# Reshaping a minibinder for a YfiR family protein

The surface this minibinder covers belongs to a YfiR family protein from Brevundimonas sp. It is built mostly from helices and strands, with a patch of aromatic and aliphatic side chains bordered by several arginines. The binder has 72 residues and meets that surface mainly with its fourth helix.

Target sequence: MRRRSLLLLSMAVLSIAGGPVQARQAAPADAAARAAIIYNFTRFSSWGADRFAAPSSPVVLCVHPQHVLATHLAGFDGRPVGDRTLRVRRTADFDRGCHAAVVGAADANPQTLASLARNGVLTIGDARGFITHGAIGLITVGRQIRFEINNRVARDAGVALSSRLLRLAVVVR

Starting binder: MRRYGGLREFYSDEELRAAEEFLEERIREHGDAEARRALELLRSGRAESFSPDFFEGFYFDFQEWEQRRARQ

Co-folded model of the target and the binder:
Amino acid sequence: MRRRSLLLLSMAVLSIAGGPVQARQAAPADAAARAAIIYNFTRFSSWGADRFAAPSSPVVLCVHPQHVLATHLAGFDGRPVGDRTLRVRRTADFDRGCHAAVVGAADANPQTLASLARNGVLTIGDARGFITHGAIGLITVGRQIRFEINNRVARDAGVALSSRLLRLAVVVR
Amino acid sequence: MRRYGGLREFYSDEELRAAEEFLEERIREHGDAEARRALELLRSGRAESFSPDFFEGFYFDFQEWEQRRARQ
Repeated sequence: MRRRSLLLLSMAVLSIAGGPVQARQAAPADAAARAAIIYNFTRFSSWGADRFAAPSSPVVLCVHPQHVLATHLAGFDGRPVGDRTLRVRRTADFDRGCHAAVVGAADANPQTLASLARNGVLTIGDARGFITHGAIGLITVGRQIRFEINNRVARDAGVALSSRLLRLAVVVR
Repeated sequence: MRRYGGLREFYSDEELRAAEEFLEERIREHGDAEARRALELLRSGRAESFSPDFFEGFYFDFQEWEQRRARQ
């Protein structure tokens, strides 16, 4: 039995009579789609064995508790990632205990993203220009959720991205 | 109930037919029971979006399928 709600992919930007564009955050179903895609990024990524205490240790995905995706990502806690499981950690403090992190726009600055990469963290976000310093950027092309990759940032973090993931990115740097 | 239902608020008919073609191909080639359930829901007009299970299970395969289709 499915526990998840329906998904919406509409990313329409509403312009009202010359006023500032109010970019609506994605509808709840669109957030669920993004969370599912992010879960699959972890399945298509590898970390060195030294990032884990044991063969059974989880892959840890960190997200700020107030991030719009936090509740949807929490629904993937315990899902398989290779021979491991996903642990979704809702925290304001991202550190080396994170294998991947969903980085909100407020924290998507060069210093923060570089620090996470130095700590071996795969960074994921949707801020404009995210892959200038981050590893995987969610973007919209037409009405579709797509993504772009900075593979140098991923490799600098010690994270190997599968060839399948790289082939599907709109841009690979 | 209208074909595709509330999905049309968010997707073009072209996008929905592409998803339908993809799922039909999965059923033909693999007998994929999950693809059958997804196709049934898509055609029913009761869905308001693709399910999270579609994005979890099919998103990457669908993107690859579309890439191959565009190169023909």

All structures and binding outcomes here are computed, not measured in a laboratory. Each trial makes one or two replacements in the working design, meaning the best binder so far, and is compared with it.

## Trial 1: Position 63

The model says that replacing Q with L at position 63 strengthens the interface. The glutamine hydrogen-bonds to target R146 and rests against L168. In a shifted pose, the leucine lies against target Q144 and R146. Both have carbon stretches beneath their polar tips, which may suit a nonpolar neighbor. L63 joins the working design.

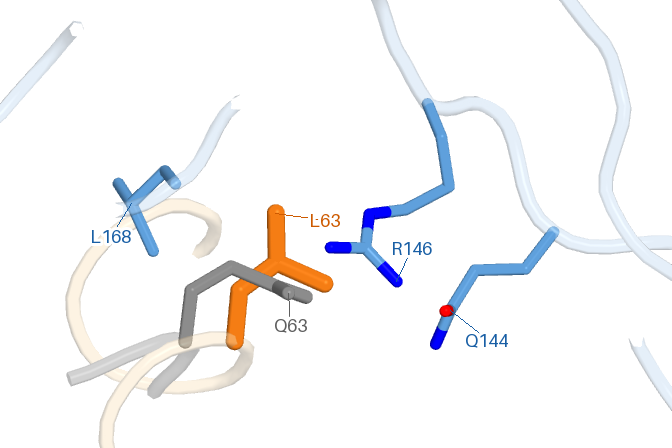
Q to L at position 63, with the old side chain in gray, the new one in orange, and target Q144, R146 and L168 in blue. Only one of the repeated predictions is pictured each time, with dashes for its possible hydrogen bonds; the text follows the consensus of the predictions, so the two can differ.

## Trial 2: Position 10

With the working design as the baseline, F to D at position 10 keeps predicted affinity about level. This first-helix residue trades packing against target A29 for a salt bridge to R24, and the pose moves to bring binder P52 against target A32. The gains and the loss may cancel. F10 stays.

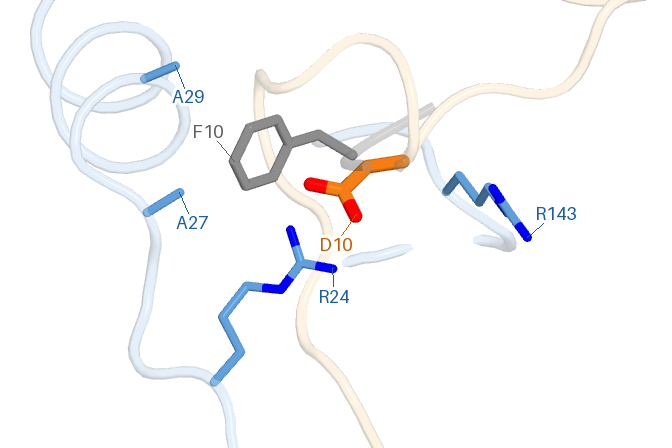
F to D at position 10, with target R24, A27, A29 and R143.

## Trial 3: Position 56

Here the replacement is E to A at position 56, and predicted binding is enhanced. The glutamate touches target Y39 and F76 and forms a salt bridge with R79. Alanine keeps only the Y39 contact and a backbone hydrogen bond to target N40.

As the binder resettles, however, its D53 takes over the salt bridge and its P52 reaches target F76, although its F55 leaves target I37. A small side chain may let the helix sit better while its neighbors cover the lost contacts. A56 is carried forward.

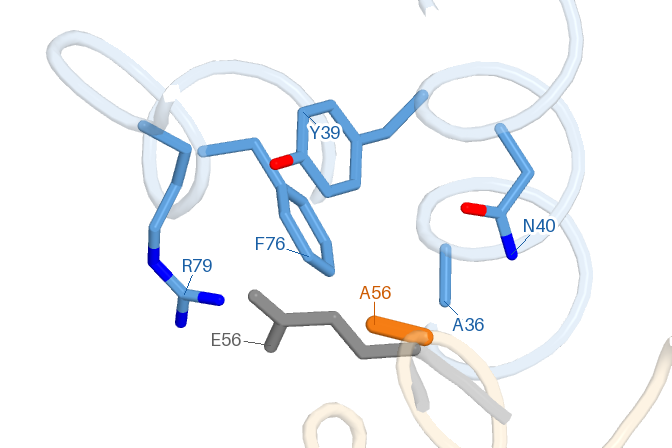
E to A at position 56, with target A36, Y39, N40, F76 and R79.

## Trial 4: Position 9

Introduced into the binder, E to D at position 9 leaves predicted affinity roughly conserved. The glutamate has no lasting contact with the target, and the aspartate only grazes target R143 in a shifted pose. Shortening an acid this peripheral seems to matter little, and E9 remains.

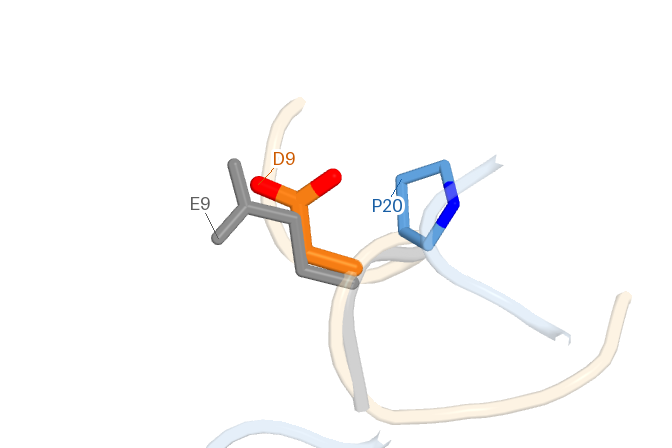
E to D at position 9, with target P20 and the old binder overlaid on the new pose.

## Trial 5: Position 60

For F to M at position 60, the computed verdict is neutral. The phenylalanine sits in a largely hydrophobic pocket formed by target I37, N40, F41, F44, F147, L165 and L168. Methionine reaches all of these but I37, and a shift brings binder Y59 against target F147. Its flexible, nonpolar chain appears to stand in for the ring without improving on it. The working design keeps F60.

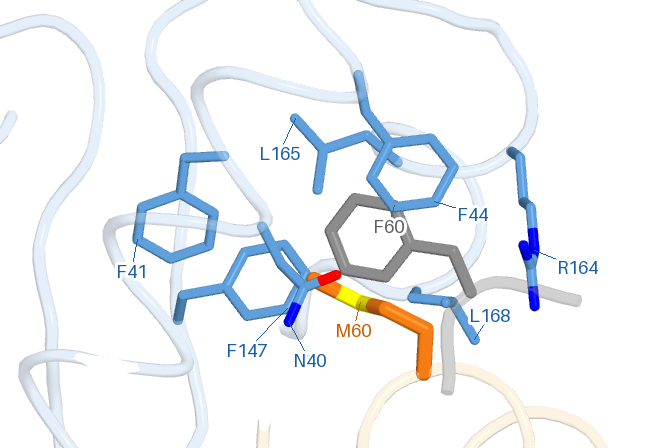
F to M at position 60, with target N40, F41, F44, F147, R164, L165 and L168.

## Trial 6: Positions 55 and 59

The model says that F to Q at position 55, together with Y to W at position 59, greatly weakens the interface. Beforehand, binder F55 rests on target A33, while binder Y59 lies against target I37 and I145 and hydrogen-bonds to the I145 backbone.

The variant cannot be placed reliably, so its contacts are unknown. Glutamine removes nonpolar surface, and tryptophan adds bulk while dropping the hydroxyl. Either could be responsible, and neither is kept.

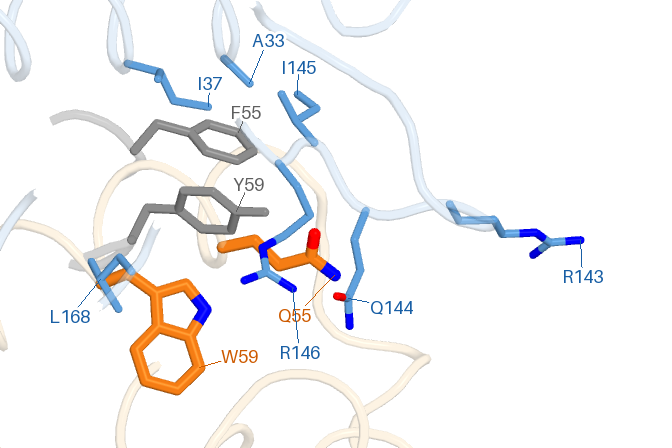
F to Q at position 55 and Y to W at position 59, with target residues including A33, I37 and I145.

## Trial 7: Positions 59 and 60

Relative to the working design, Y to F at position 59 plus F to L at position 60 sharply lowers predicted affinity. Binder F59 touches target I37 and F147 but has no hydroxyl to bond with the I145 backbone. Binder L60 keeps target F44, F147, L165 and L168 while losing I37, N40 and F41.

A missing hydrogen bond and an underfilled pocket are both plausible costs, and this trial cannot separate them. Both replacements are dropped.

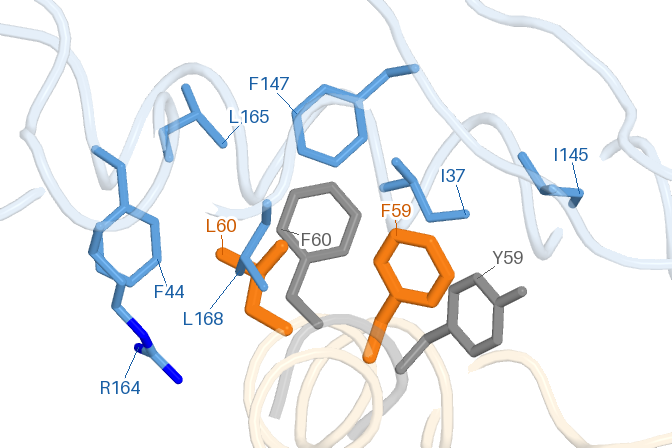
Y to F at position 59 and F to L at position 60, with target residues including I37, F44, I145 and F147, and the old binder overlaid on the new pose.

## Trial 8: Position 67

Here Q to D at position 67 is examined, and predicted binding is diminished. The glutamine hydrogen-bonds to the backbone of target R167, whereas aspartate merely brushes target R146 and L168. The lost bond may matter in this pose. Aspartate is also a poor helix former and adds charge to an already acidic stretch of the binder. Q67 stays.

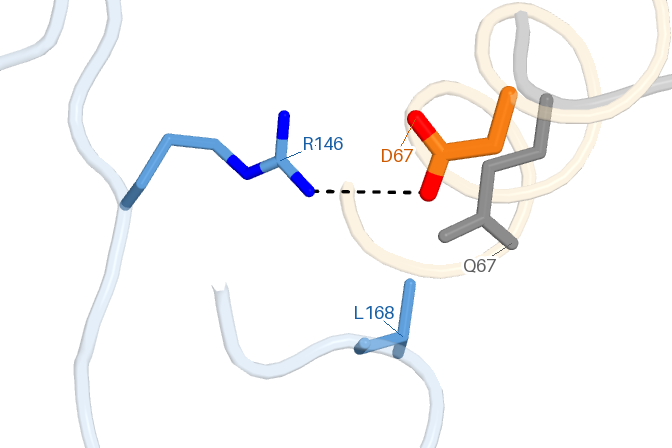
Q to D at position 67, with target R146 and L168 and the old binder overlaid on the new pose.

## Trial 9: Position 64

Introduced into the binder, E to W at position 64 severely compromises predicted affinity. The glutamate lies against target R164 and L168 and forms a salt bridge with that arginine. No dependable pose emerges with tryptophan. A likely explanation is that it removes the charge pairing and puts a bulky ring in its place. E64 is retained.

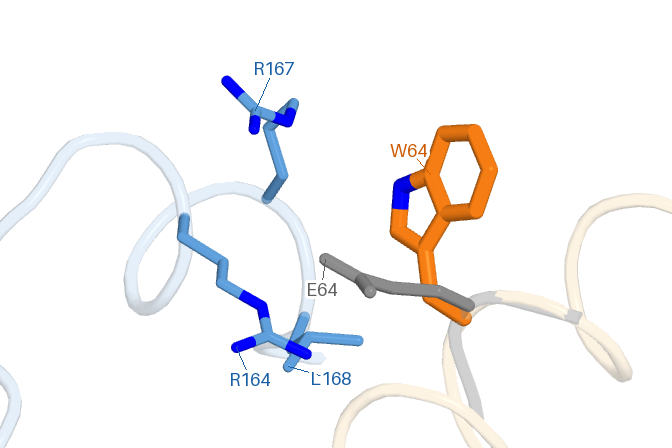
E to W at position 64, with target R164, R167 and L168 and the variant overlaid on the earlier pose.

## Trial 10: Position 63

For L to R at position 63, the computed verdict is a loss. Leucine rests against target R146. Arginine touches target Q144 and L168 as well, but brings its positive charge close to R146, and binder F55 loses a backbone hydrogen bond to target N40 as the pose moves. Repulsion may outweigh the extra contact, so L63 remains.

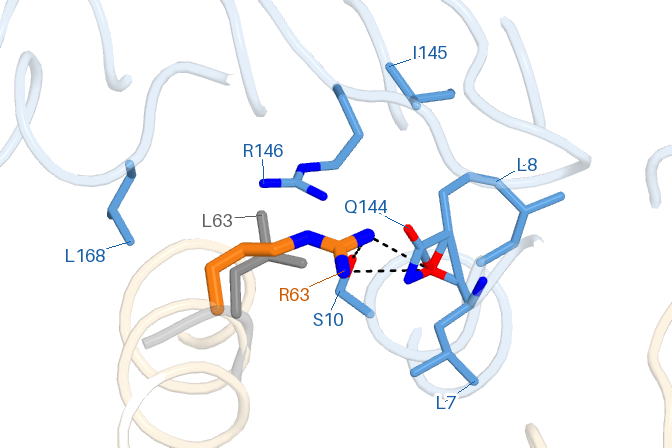
L to R at position 63, with target residues including Q144, R146 and L168, and the old binder overlaid on the new pose.

## Trial 11: Positions 60 and 62

According to the model, F to W at position 60 with F to L at position 62 makes the interface much weaker. Tryptophan meets the same pocket residues as phenylalanine, while position 62 gives up a faint contact with target Q144. In the altered pose, binder E64 gains a salt bridge to target R167, and binder F55 loses its backbone bond to target N40.

The larger ring may push the helix out of place, though the leucine could share the blame. The working design is unchanged.

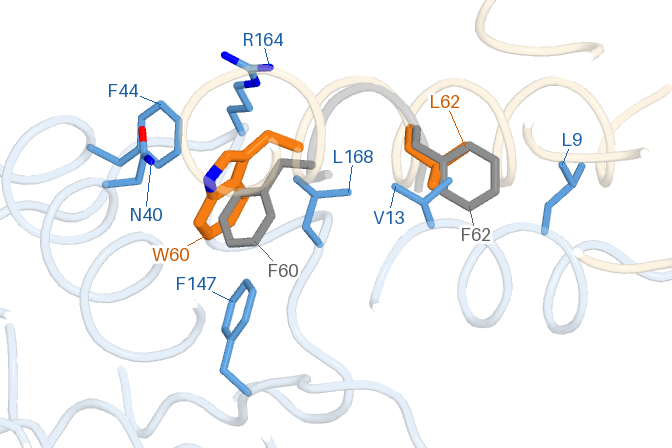
F to W at position 60 and F to L at position 62, with target residues including N40, F44, F147 and L168, and the old binder overlaid on the new pose.

## Trial 12: Positions 15 and 59

Against the working design, E to K at position 15 plus Y to F at position 59 lowers predicted affinity. Binder E15, in the second helix, lies against target R143, while lysine only skims Q144. Binder F59 keeps target I37 but loses both the packing and the hydrogen bond at I145. Elsewhere, binder F55 and A56 shed contacts, and P52 gains a backbone bond to target R79.

Both variants carrying F59 fare worse, which suggests that the hydroxyl matters, although neither tests it alone. Reversing a charge near target R143 could also hurt. Neither replacement is adopted.

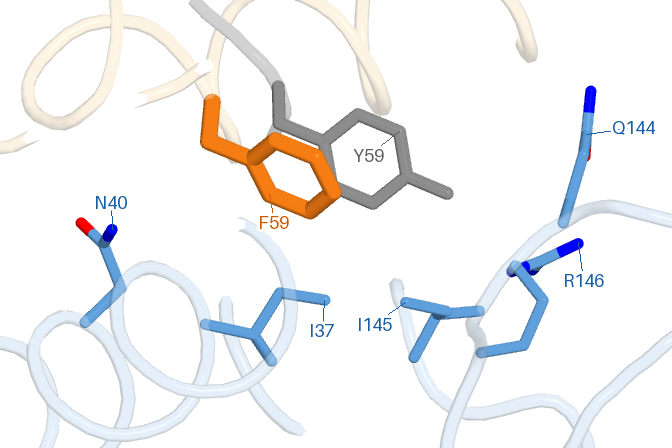
Y to F at position 59, with target I37, N40, Q144, I145 and R146.

## Trial 13: Position 8

Here the replacement is R to K at position 8, and predicted binding is essentially unaffected. The arginine hardly reaches target R143, and the lysine variant makes a backbone hydrogen bond with target R24. Swapping one positive residue for another at the edge of the interface appears to change little. R8 stays.

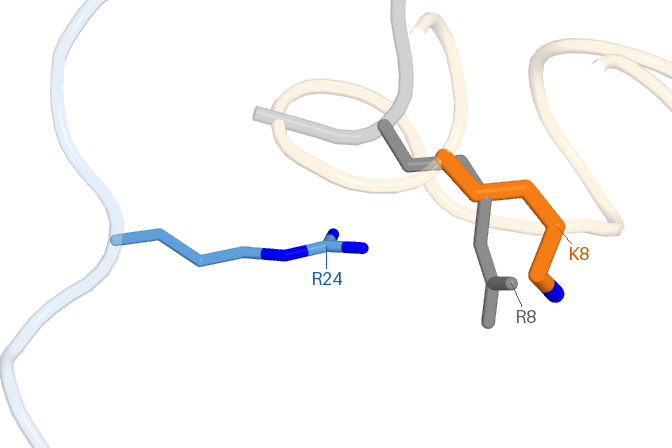
R to K at position 8, with target R24.

## Trial 14: Positions 36 and 52

Introduced together, R to A at position 36 and P to R at position 52 greatly improve predicted affinity. Binder position 36, in the third helix, has no stable target contact before or after. Binder R52 rests on target F76 as the proline does, but sits near the like charge of target R79.

The pose shifts so that binder E48 meets target P28 and hydrogen-bonds to H72, and binder S51 meets target A29. In exchange, binder D53 loses its salt bridge to target R79, and binder A56 and F60 leave target Y39 and I37, respectively.

These contacts do not readily explain so large a gain. Removing a proline may let the fourth helix settle differently, but neither replacement is tested alone. Both enter the working design.

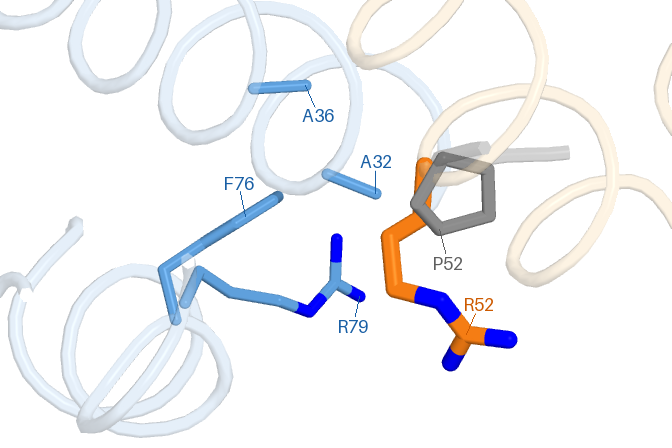
P to R at position 52, with target A32, A36, F76 and R79.

## Trial 15: Positions 52 and 56

For R to S at position 52 with A to I at position 56, the computed verdict is a loss. Serine gives up target F76 and only grazes target A32 and A36. Isoleucine keeps alanine's contacts with target N40 and F76 and adds target A36 and Y39. Meanwhile, binder S51 loses target A33, and binder Y59 loses target F147.

The cost may come from reduced packing at 52, a branched side chain crowding 56, or both. R52 and A56 remain.

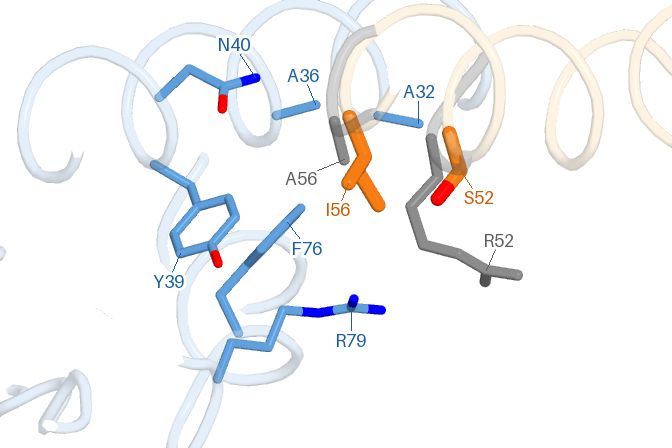
R to S at position 52 and A to I at position 56, with target A32, A36, Y39, N40, F76 and R79.

## Trial 16: Position 67

The model says that Q to K at position 67 leaves the interface about as strong. In the current pose, glutamine only brushes target R146 and L168, and lysine is similarly loose beside target R167 and L168. Both are longer and more helix-friendly than aspartate, which may explain why they are tolerated. Q67 is kept.

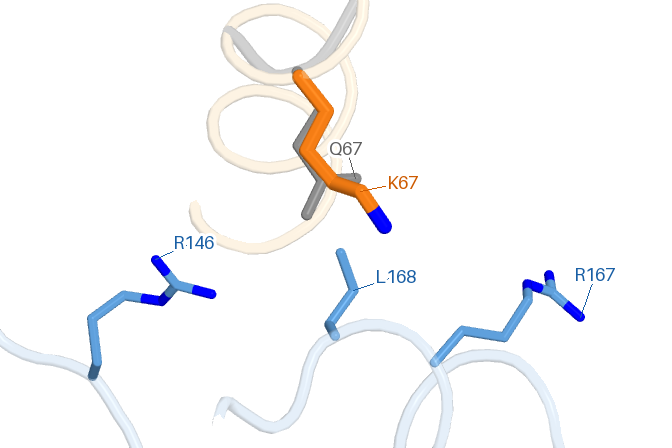
Q to K at position 67, with target R146, R167 and L168.

## The resulting design

The best design overall comes from trial 14, and its sequence is: MRRYGGLREFYSDEELRAAEEFLEERIREHGDAEAARALELLRSGRAESFSRDFFAGFYFDFLEWEQRRARQ

It carries R to A at position 36, P to R at position 52, E to A at position 56 and Q to L at position 63. It is predicted to bind far better than the starting binder, and its interface is modelled with confidence.

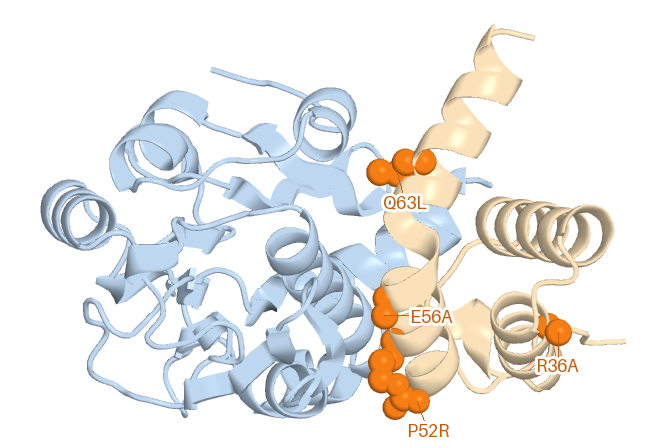
The final complex, with the target in pale blue, the binder in pale orange and the side chains that differ from the start as orange spheres.

## What this target wants from a binder

The predictions favor a helix with a hydrophobic center. Binder F60 fills the pocket of target F41, F44, F147, L165 and L168, and methionine does about as well. Binder F55 covers target A33 and I37, while binder Y59 combines ring packing with a hydrogen bond to the target I145 backbone. Beside these, the predictions favor a small alanine at 56 and a nonpolar leucine at 63. Arginine at 52, against target F76, is favored in combination with alanine at binder position 36.

Around that center, the favored design places acids against polar and charged partners. Binder D61 and E64 pair with target R164, E15 with target R143, E48 with target H72 and E66 with target Q144. Of these, only E64 is tested alone.

The predictions argue against tryptophan at 64, arginine at 63 and aspartate at 67. Paired replacements also suggest caution with a polar residue at 55, a different ring at 59, leucine or tryptophan at 60, and extra bulk at 56, although their individual costs are unresolved.